The site to be covered on this bacteriocin immunity protein from Lactobacillales is chemically mixed. Its helices present nonpolar side chains alongside lysines, and an adjoining glycine-rich loop carries phenylalanines. A binder has to bury the oily groups while accommodating the charges and backbone polar groups among them.

Target sequence: MNDEIDLLNQITDLILDESINQTEREALIVAKLSLENNQYLPKIIADLKTDLTPLAMKNSLSKPLSPFYLQIISQEFADKYQGLGYGFGMNFGNH

Starting 65-residue minibinder: SSELELIREFKEYAANIVEENGITSLEEAIRYIKRRIREEVEDEEQAKIDQAIFSDLLRDLFRAR

Co-folded model of the target and the binder:
């Protein structure tokens, strides 16, 4: 199972895509650094979801990001990477 | 920030739908909200994204129970 390697490759390709916006690029760079530093993968995914979901809700998600976003929010990812205490929305900073 | 409040508002909306319609299973909730989104959102790609967002919010809601 190479999900972390696949994730890192996808993120790296997206960071290099000129068509994504700066908010997306910054969130992806943070995720890439966290992966490279062997941080807890469920937290990395939860943080990505928190960073990207507002864009998705406002119809502002870039086209190259859509397949990646749909992947990380999917039931399959939830089943694999639903770490204890790291569900959607549990990591935004005001709570 | 207004972004985090938007996520909170979507979560409350999902919770209210479950409560108001007497929905007791995740599968029923997902079917209901996907149907409502298909009916209300004209853009096919945005409807797909919205459906995925609310499906994930509902999974979170039912897990917390």
């Amino acid at each position: 199972m190479n999900d972390e390697i696949d994730l890192l490759n996808q993120i790296t390709d997206l960071i290099l895509d000129e068509s994504i916006n700066q908010t997306e690029r910054e969130a992806l760079i943070v995720a890439k650094l966290s992966l490279e530093n062997n941080q807890y993968l469920p937290k990395i995914i939860a943080d990505l979801k928190t960073d990207l979901t507002p864009l998705a809700m406002k119809n502002s998600l870039s086209k190259p990001l859509s397949p990646f976003y749909l992947q990380i929010i999917s039931q399959e990812f939830a089943d694999k990477y639903q770490g204890l205490g790291y569900g959607f929305g549990m990591n935004f900073g005001n709570h | 920030s207004s972004e985090l409040e938007l996520i909170r508002e979507f979560k409350e909306y999902a919770a209210n739908i479950v409560e108001e319609n007497g929905i007791t299973s995740l599968e029923e909730a997902i079917r209901y909200i996907k149907r409502r989104i298909r009916e209300e959102v004209e853009d096919e790609e945005q409807a797909k994204i919205d459906q995925a967002i609310f499906s994930d919010l509902l999974r979170d809601l039912f897990r917390a129970r």

All structures and binding effects described here are computed, and none is measured. In the starting model, binder helix 1 lies against target Pro54, Met57, Lys58 and Phe92, while helix 3 runs from target Ala56 past Ile73 to the loop around Phe88. Each variant is made from the baseline, the best design so far, and compared with it.

## Variant 1: R63Y

Binder Arg63, near the end of helix 3, rests against target Gln82. With R63Y, predicted binding is on par with that of the baseline. The tyrosine only grazes target Leu84, and a salt bridge appears between binder Glu45 and target Lys63. The exchange brings no evident advantage, and the arginine stays.

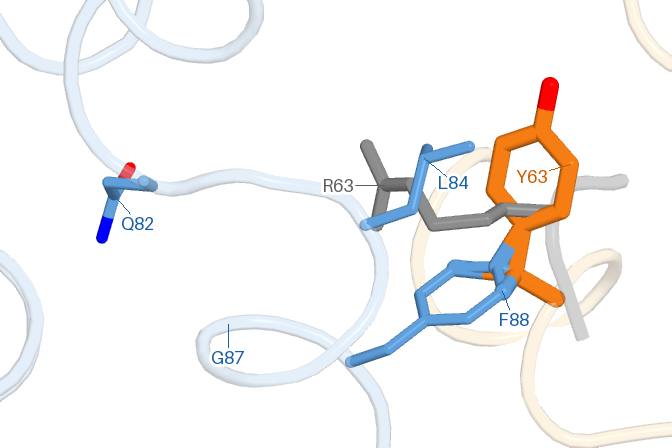
R63Y near target Gln82, Leu84, Gly87 and Phe88, with the old side chain in gray, the new one in orange and target residues in blue. Here and below, any dashes link polar atoms that lie close in one sampled model; some don't hold up in repeat predictions, and the text doesn't count them.

## Variant 2: D56F

Binder Asp56 in helix 3 forms a salt bridge with target Lys49 and contacts Ile73 and Phe88. Assessed against the target, D56F shows a loss in predicted affinity. The model cannot place this variant reliably. A phenyl ring might suit the nonpolar neighbours, but it cannot pair with the lysine, which is the likely cost. Asp56 is retained.

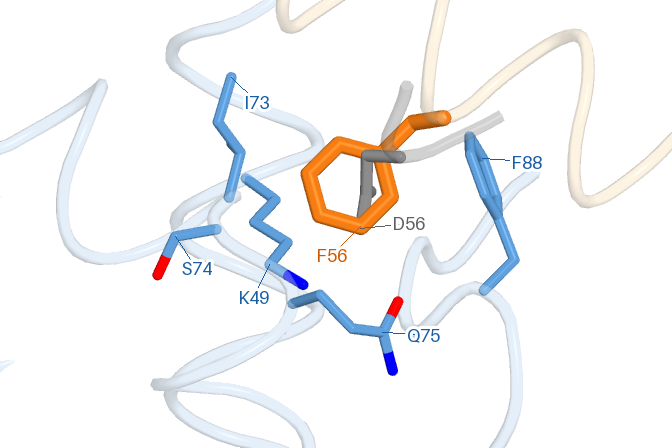
D56F with target Lys49, Ile73, Ser74, Gln75 and Phe88.

## Variant 3: L4A/I7L/K48G/A52G

In binder helix 1, Leu4 contacts target Phe92, and Ile7 contacts target Pro54 and Met57. In helix 3, Lys48 and Ala52 brush target Leu70, with Ala52 also just reaching Ile73. Under L4A/I7L/K48G/A52G, modelled binding is far worse, and the set is dropped. No dependable bound arrangement emerges. Two glycines may destabilize helix 3 while the alanine removes nonpolar surface, but the four effects cannot be separated.

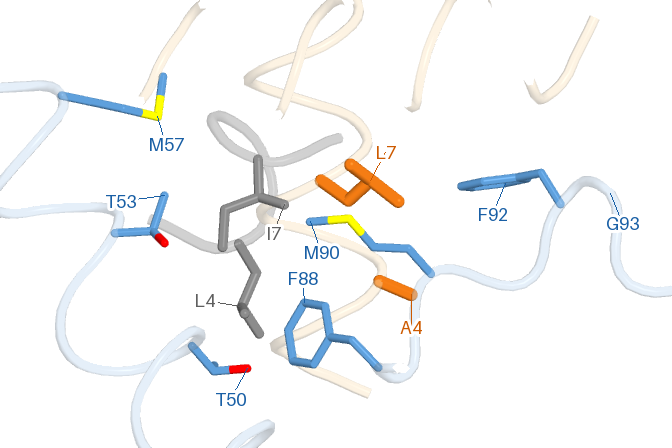
I7L and L4A among target residues including Thr50, Met57, Phe88 and Phe92.

## Variant 4: L4M

Binder Leu4, which lies against target Phe92, now changes alone. The sequence containing L4M is predicted to bind with about the same tightness. Methionine meets the same ring, so one medium-sized nonpolar side chain apparently serves as well as the other. The baseline keeps leucine.

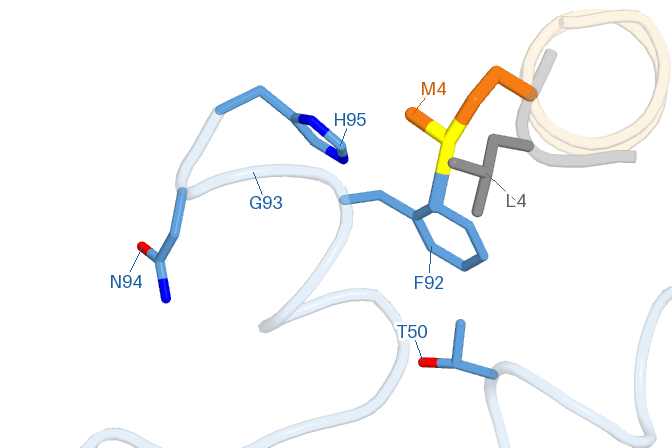
L4M beside target Thr50 and residues Phe92 to His95.

## Variant 5: D50Y

Binder Asp50 in helix 3 has no consistent contact with the target. The D50Y variant is predicted to perform better than the baseline. Tyr50 lies against target Met57 and hydrogen-bonds to its backbone. The longer side chain probably spans a gap that aspartate cannot, offering both a ring for the methionine and a hydroxyl for the main chain. D50Y is carried forward.

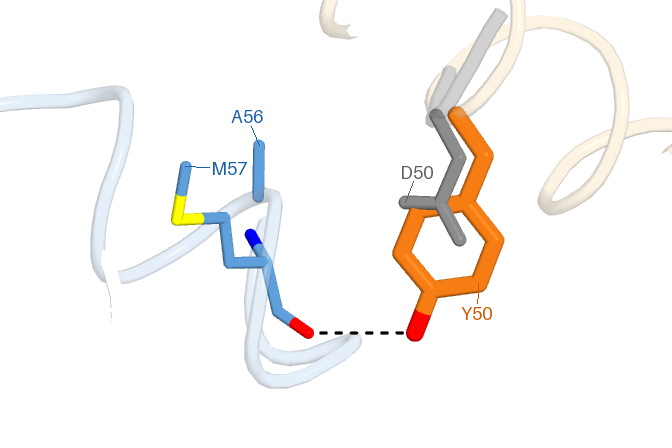
D50Y with target Ala56 and Met57.

## Variant 6: K48G/I49M/A52G/R59Y

All four substitutions fall in binder helix 3. Lys48 and Ala52 skim target Leu70, Ile49 contacts target Ala56, and Arg59 hydrogen-bonds to the backbone of target Ile73 while leaning on Gln75. The variant loses much of its predicted affinity and is discarded. Its position on the target is uncertain. It shares both glycines with variant 3, which fits a destabilized helix, although the changes at 49 and 59 could also be responsible.

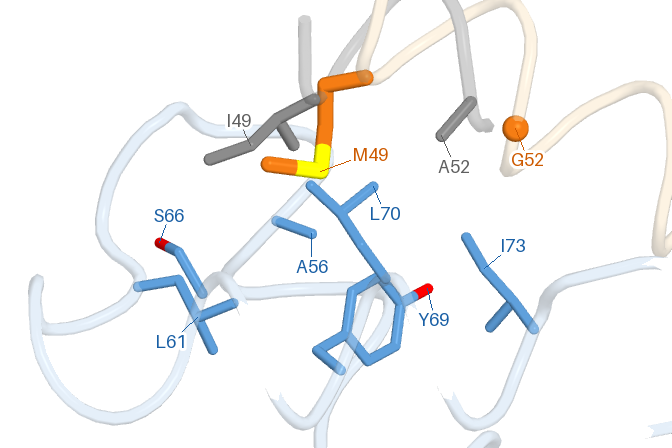
I49M and A52G near target Ala56, Tyr69, Leu70 and Ile73.

## Variant 7: L6A

Binder Leu6 in helix 1 covers parts of target Met57 and Lys58. Computed binding of the L6A variant is weaker than that of the baseline. Alanine scarcely reaches Met57 and loses Lys58. Leucine's length seems necessary to shield the methionine and the hydrocarbon part of the lysine, and it stays.

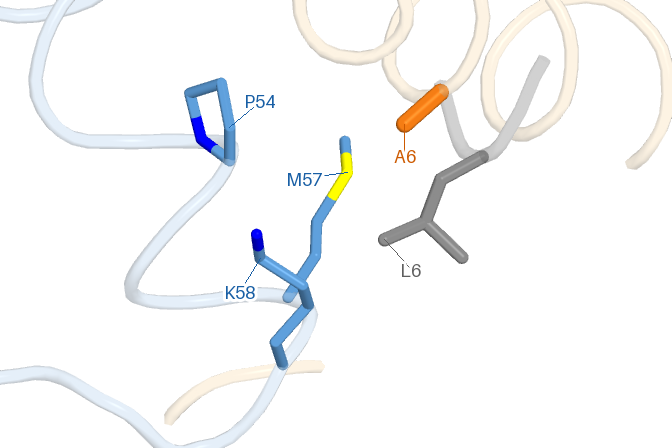
L6A with target Pro54, Met57 and Lys58.

## Variant 8: E3D

Binder Glu3, near the start of helix 1, sits against target Pro54. Evaluated against the target, E3D gives a gain in predicted affinity. Asp3 keeps the proline contact and adds a salt bridge with target Lys58. Since the charge is unchanged, the benefit probably comes from a shorter side chain placing the carboxylate better. E3D joins D50Y in the baseline.

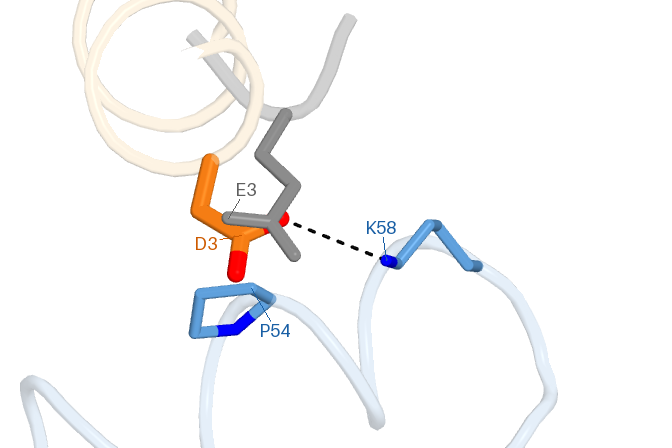
E3D with target Pro54 and Lys58.

## Variant 9: I7Y

Binder Ile7 in helix 1 touches target Pro54 and Met57. Under I7Y, predicted binding is essentially unaffected. Tyrosine keeps Met57 and reaches target Phe88 and Phe92, but gives up Pro54. The new aromatic contacts may simply offset the lost one. Isoleucine remains.

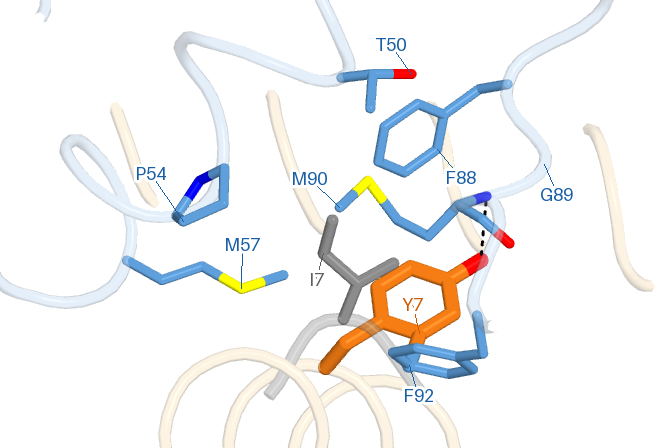
I7Y among target residues including Pro54, Met57, Phe88 and Phe92.

## Variant 10: L57H

Binder Leu57 in helix 3 rests on Phe88 of the target loop. The sequence containing L57H is predicted to bind far more loosely. Histidine finds no lasting partner, and the binder shifts on the target. A polar imidazole is probably a poor replacement in this hydrophobic contact, and the substitution is not kept.

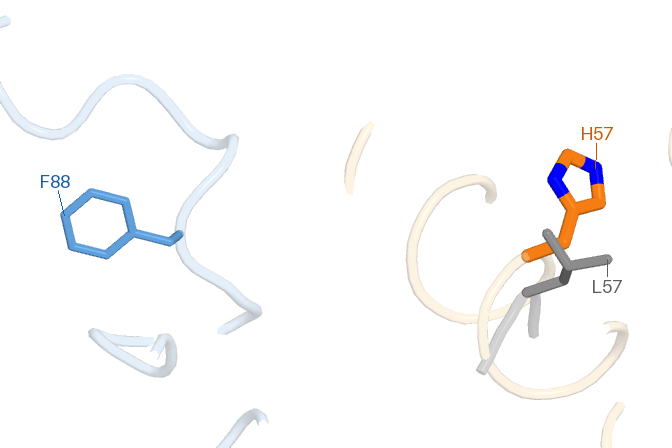
L57H with target Phe88.

## Variant 11: L57F

The same binder leucine, against target Phe88, now becomes phenylalanine. In the model, L57F performs worse than the baseline. The ring keeps Phe88 and adds target Met57, so the contacts alone do not explain the decline. Taken with the larger loss for histidine, this suggests that both nonpolar character and leucine's shape matter. Leu57 stays.

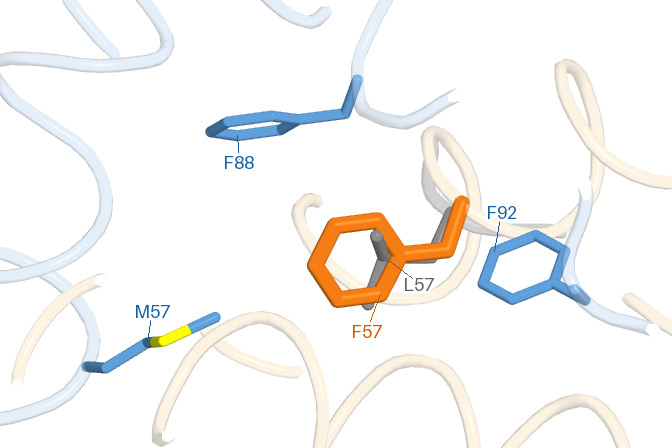
L57F with target Met57, Phe88 and Phe92.

## Variant 12: I53Y

Binder Ile53 in helix 3 nestles among target Ala56, Met57, Tyr69 and Ile73. The I53Y variant loses predicted affinity and is set aside. Tyrosine contacts target Thr53, Met57 and Ile73, and the binder moves. Binder Ile49 gains target Tyr69, but binder Ile7 leaves target Met57 and binder Leu57 leaves target Phe88. The ring is probably too large to fit without displacing both helices.

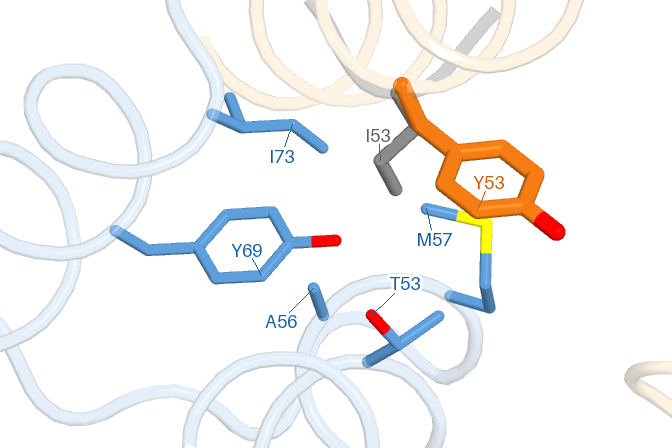
I53Y with target Thr53, Ala56, Met57, Tyr69 and Ile73.

## Variant 13: F10R

Binder Phe10 in helix 1 lies on target Met57. With F10R, expected binding is far weaker than that of the baseline, so phenylalanine stays. Arginine still reaches Met57, but binder Leu6 loses target Lys58, and binder Ile7 trades target Met57 for Thr53. A positive charge beside the methionine plausibly disrupts the nonpolar packing of this helix.

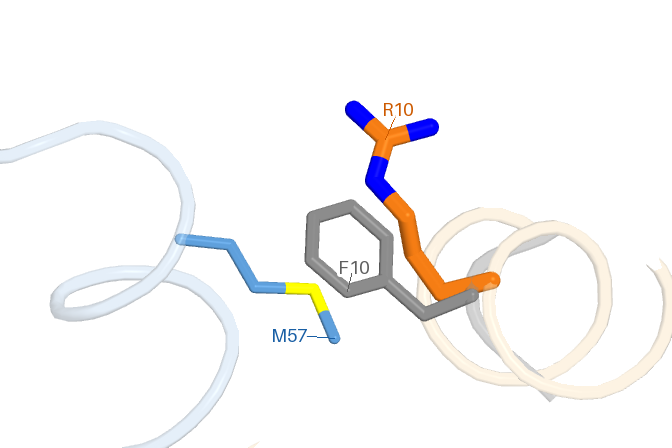
F10R with target Met57.

## Variant 14: L4M

In the current baseline, which carries E3D/D50Y, binder Leu4 no longer has a persistent target contact. Assessed in this setting, L4M gives no appreciable change in predicted affinity. Methionine also finds no regular partner, which is consistent with its lack of effect. The baseline is unchanged.

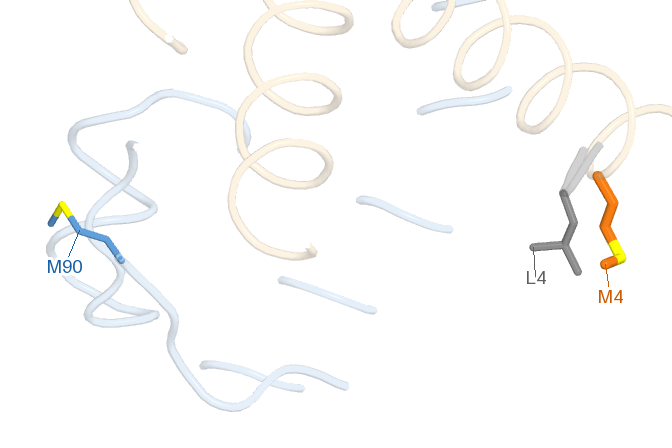
L4M with target Met90.

## Variant 15: L4M/F10W/K11Y/D60T

In binder helix 1, Leu4 and Lys11 lack stable target contacts, while Phe10 touches target Met57. Binder Asp60 in helix 3 now only skims target Gln82, Gly87 and Phe88. Under L4M/F10W/K11Y/D60T, modelled binding is better, and all four substitutions are carried forward.

Met4 meets target Thr50, Trp10 keeps target Met57, and Tyr11 and Thr60 both contact target Phe92. Binder Ile7 gains target Thr50 and Thr53, and binder Arg8 hydrogen-bonds to the backbone of target Asn91. Binder Gln46 and Ile49 lose their hold on target Ala56. Engaging the loop from both helices may outweigh that loss, but no single substitution can take the credit. L4M, the only one tested alone, is neutral by itself.

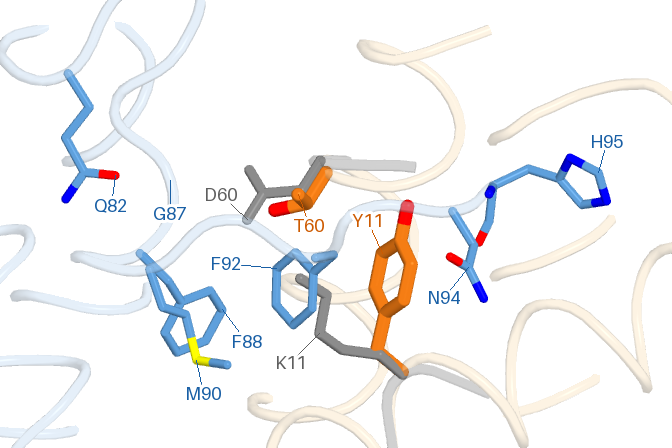
D60T and K11Y near target Gln82, Phe88, Met90 and Phe92.

## Variant 16: K48E

Binder Lys48 in helix 3 now lies against target Leu70. The K48E variant is predicted to perform on par with the baseline. Glutamate keeps that contact, suggesting that it depends on the side chain's methylene groups more than on charge. Binder Arg63 gains packing and a hydrogen bond with target Gln82, while binder Arg8 loses its bond to target Asn91. Lysine is retained.

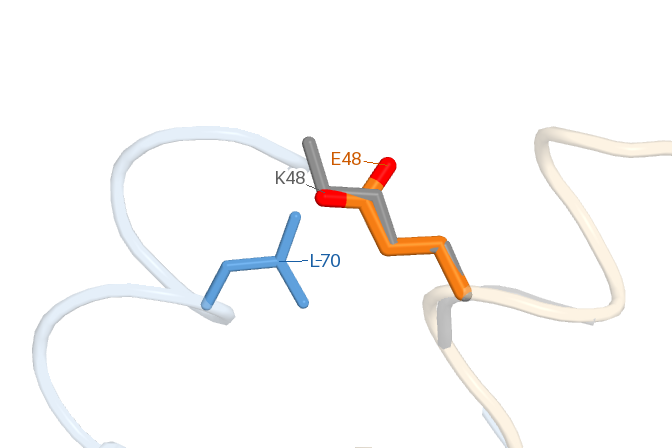
K48E with target Leu70.

## The resulting design and the target's preferences

The best design is variant 15, which carries E3D/L4M/F10W/K11Y/D50Y/D60T relative to the start. Its predicted binding is far better than that of the starting design, and its interface is modelled with confidence.

Final sequence: SSDMELIREWYEYAANIVEENGITSLEEAIRYIKRRIREEVEDEEQAKIYQAIFSDLLRTLFRAR

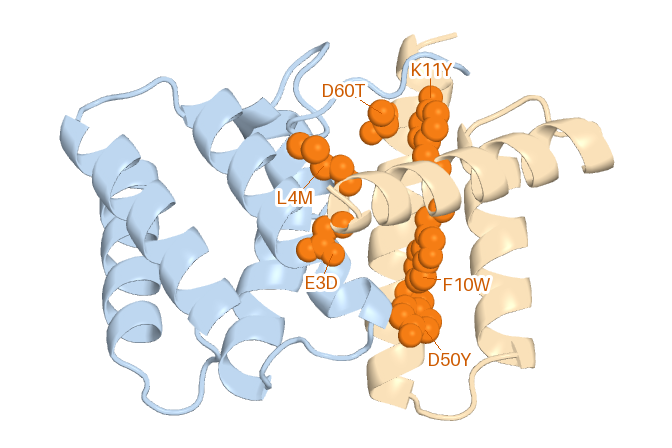
The whole final complex, with the target in pale blue, the binder in pale orange and the side chains that differ from the start as orange spheres.

The predictions favor a largely nonpolar enclosure for target Met57, built from binder Leu6, Ile7, Ile53, an aromatic residue at 10, and Tyr50, which also bonds to the target backbone. For the target loop, they favor binder Leu57 against Phe88. Binder Tyr11 and Thr60 against target Phe92 are supported only as a group with Met4 and Trp10. Around this core, they favor aspartates at binder positions 3 and 56, paired with target Lys58 and Lys49 respectively.

Binder positions 4, 7, 48 and 63 tolerate the single substitutions tried. The predictions argue against shortening Leu6, placing a positive charge at 10, removing the carboxylate at 56, or putting rings at 53 and 57, where branched aliphatic side chains do best. Glycines in helix 3 also look worth avoiding, though that evidence comes only from combined substitutions.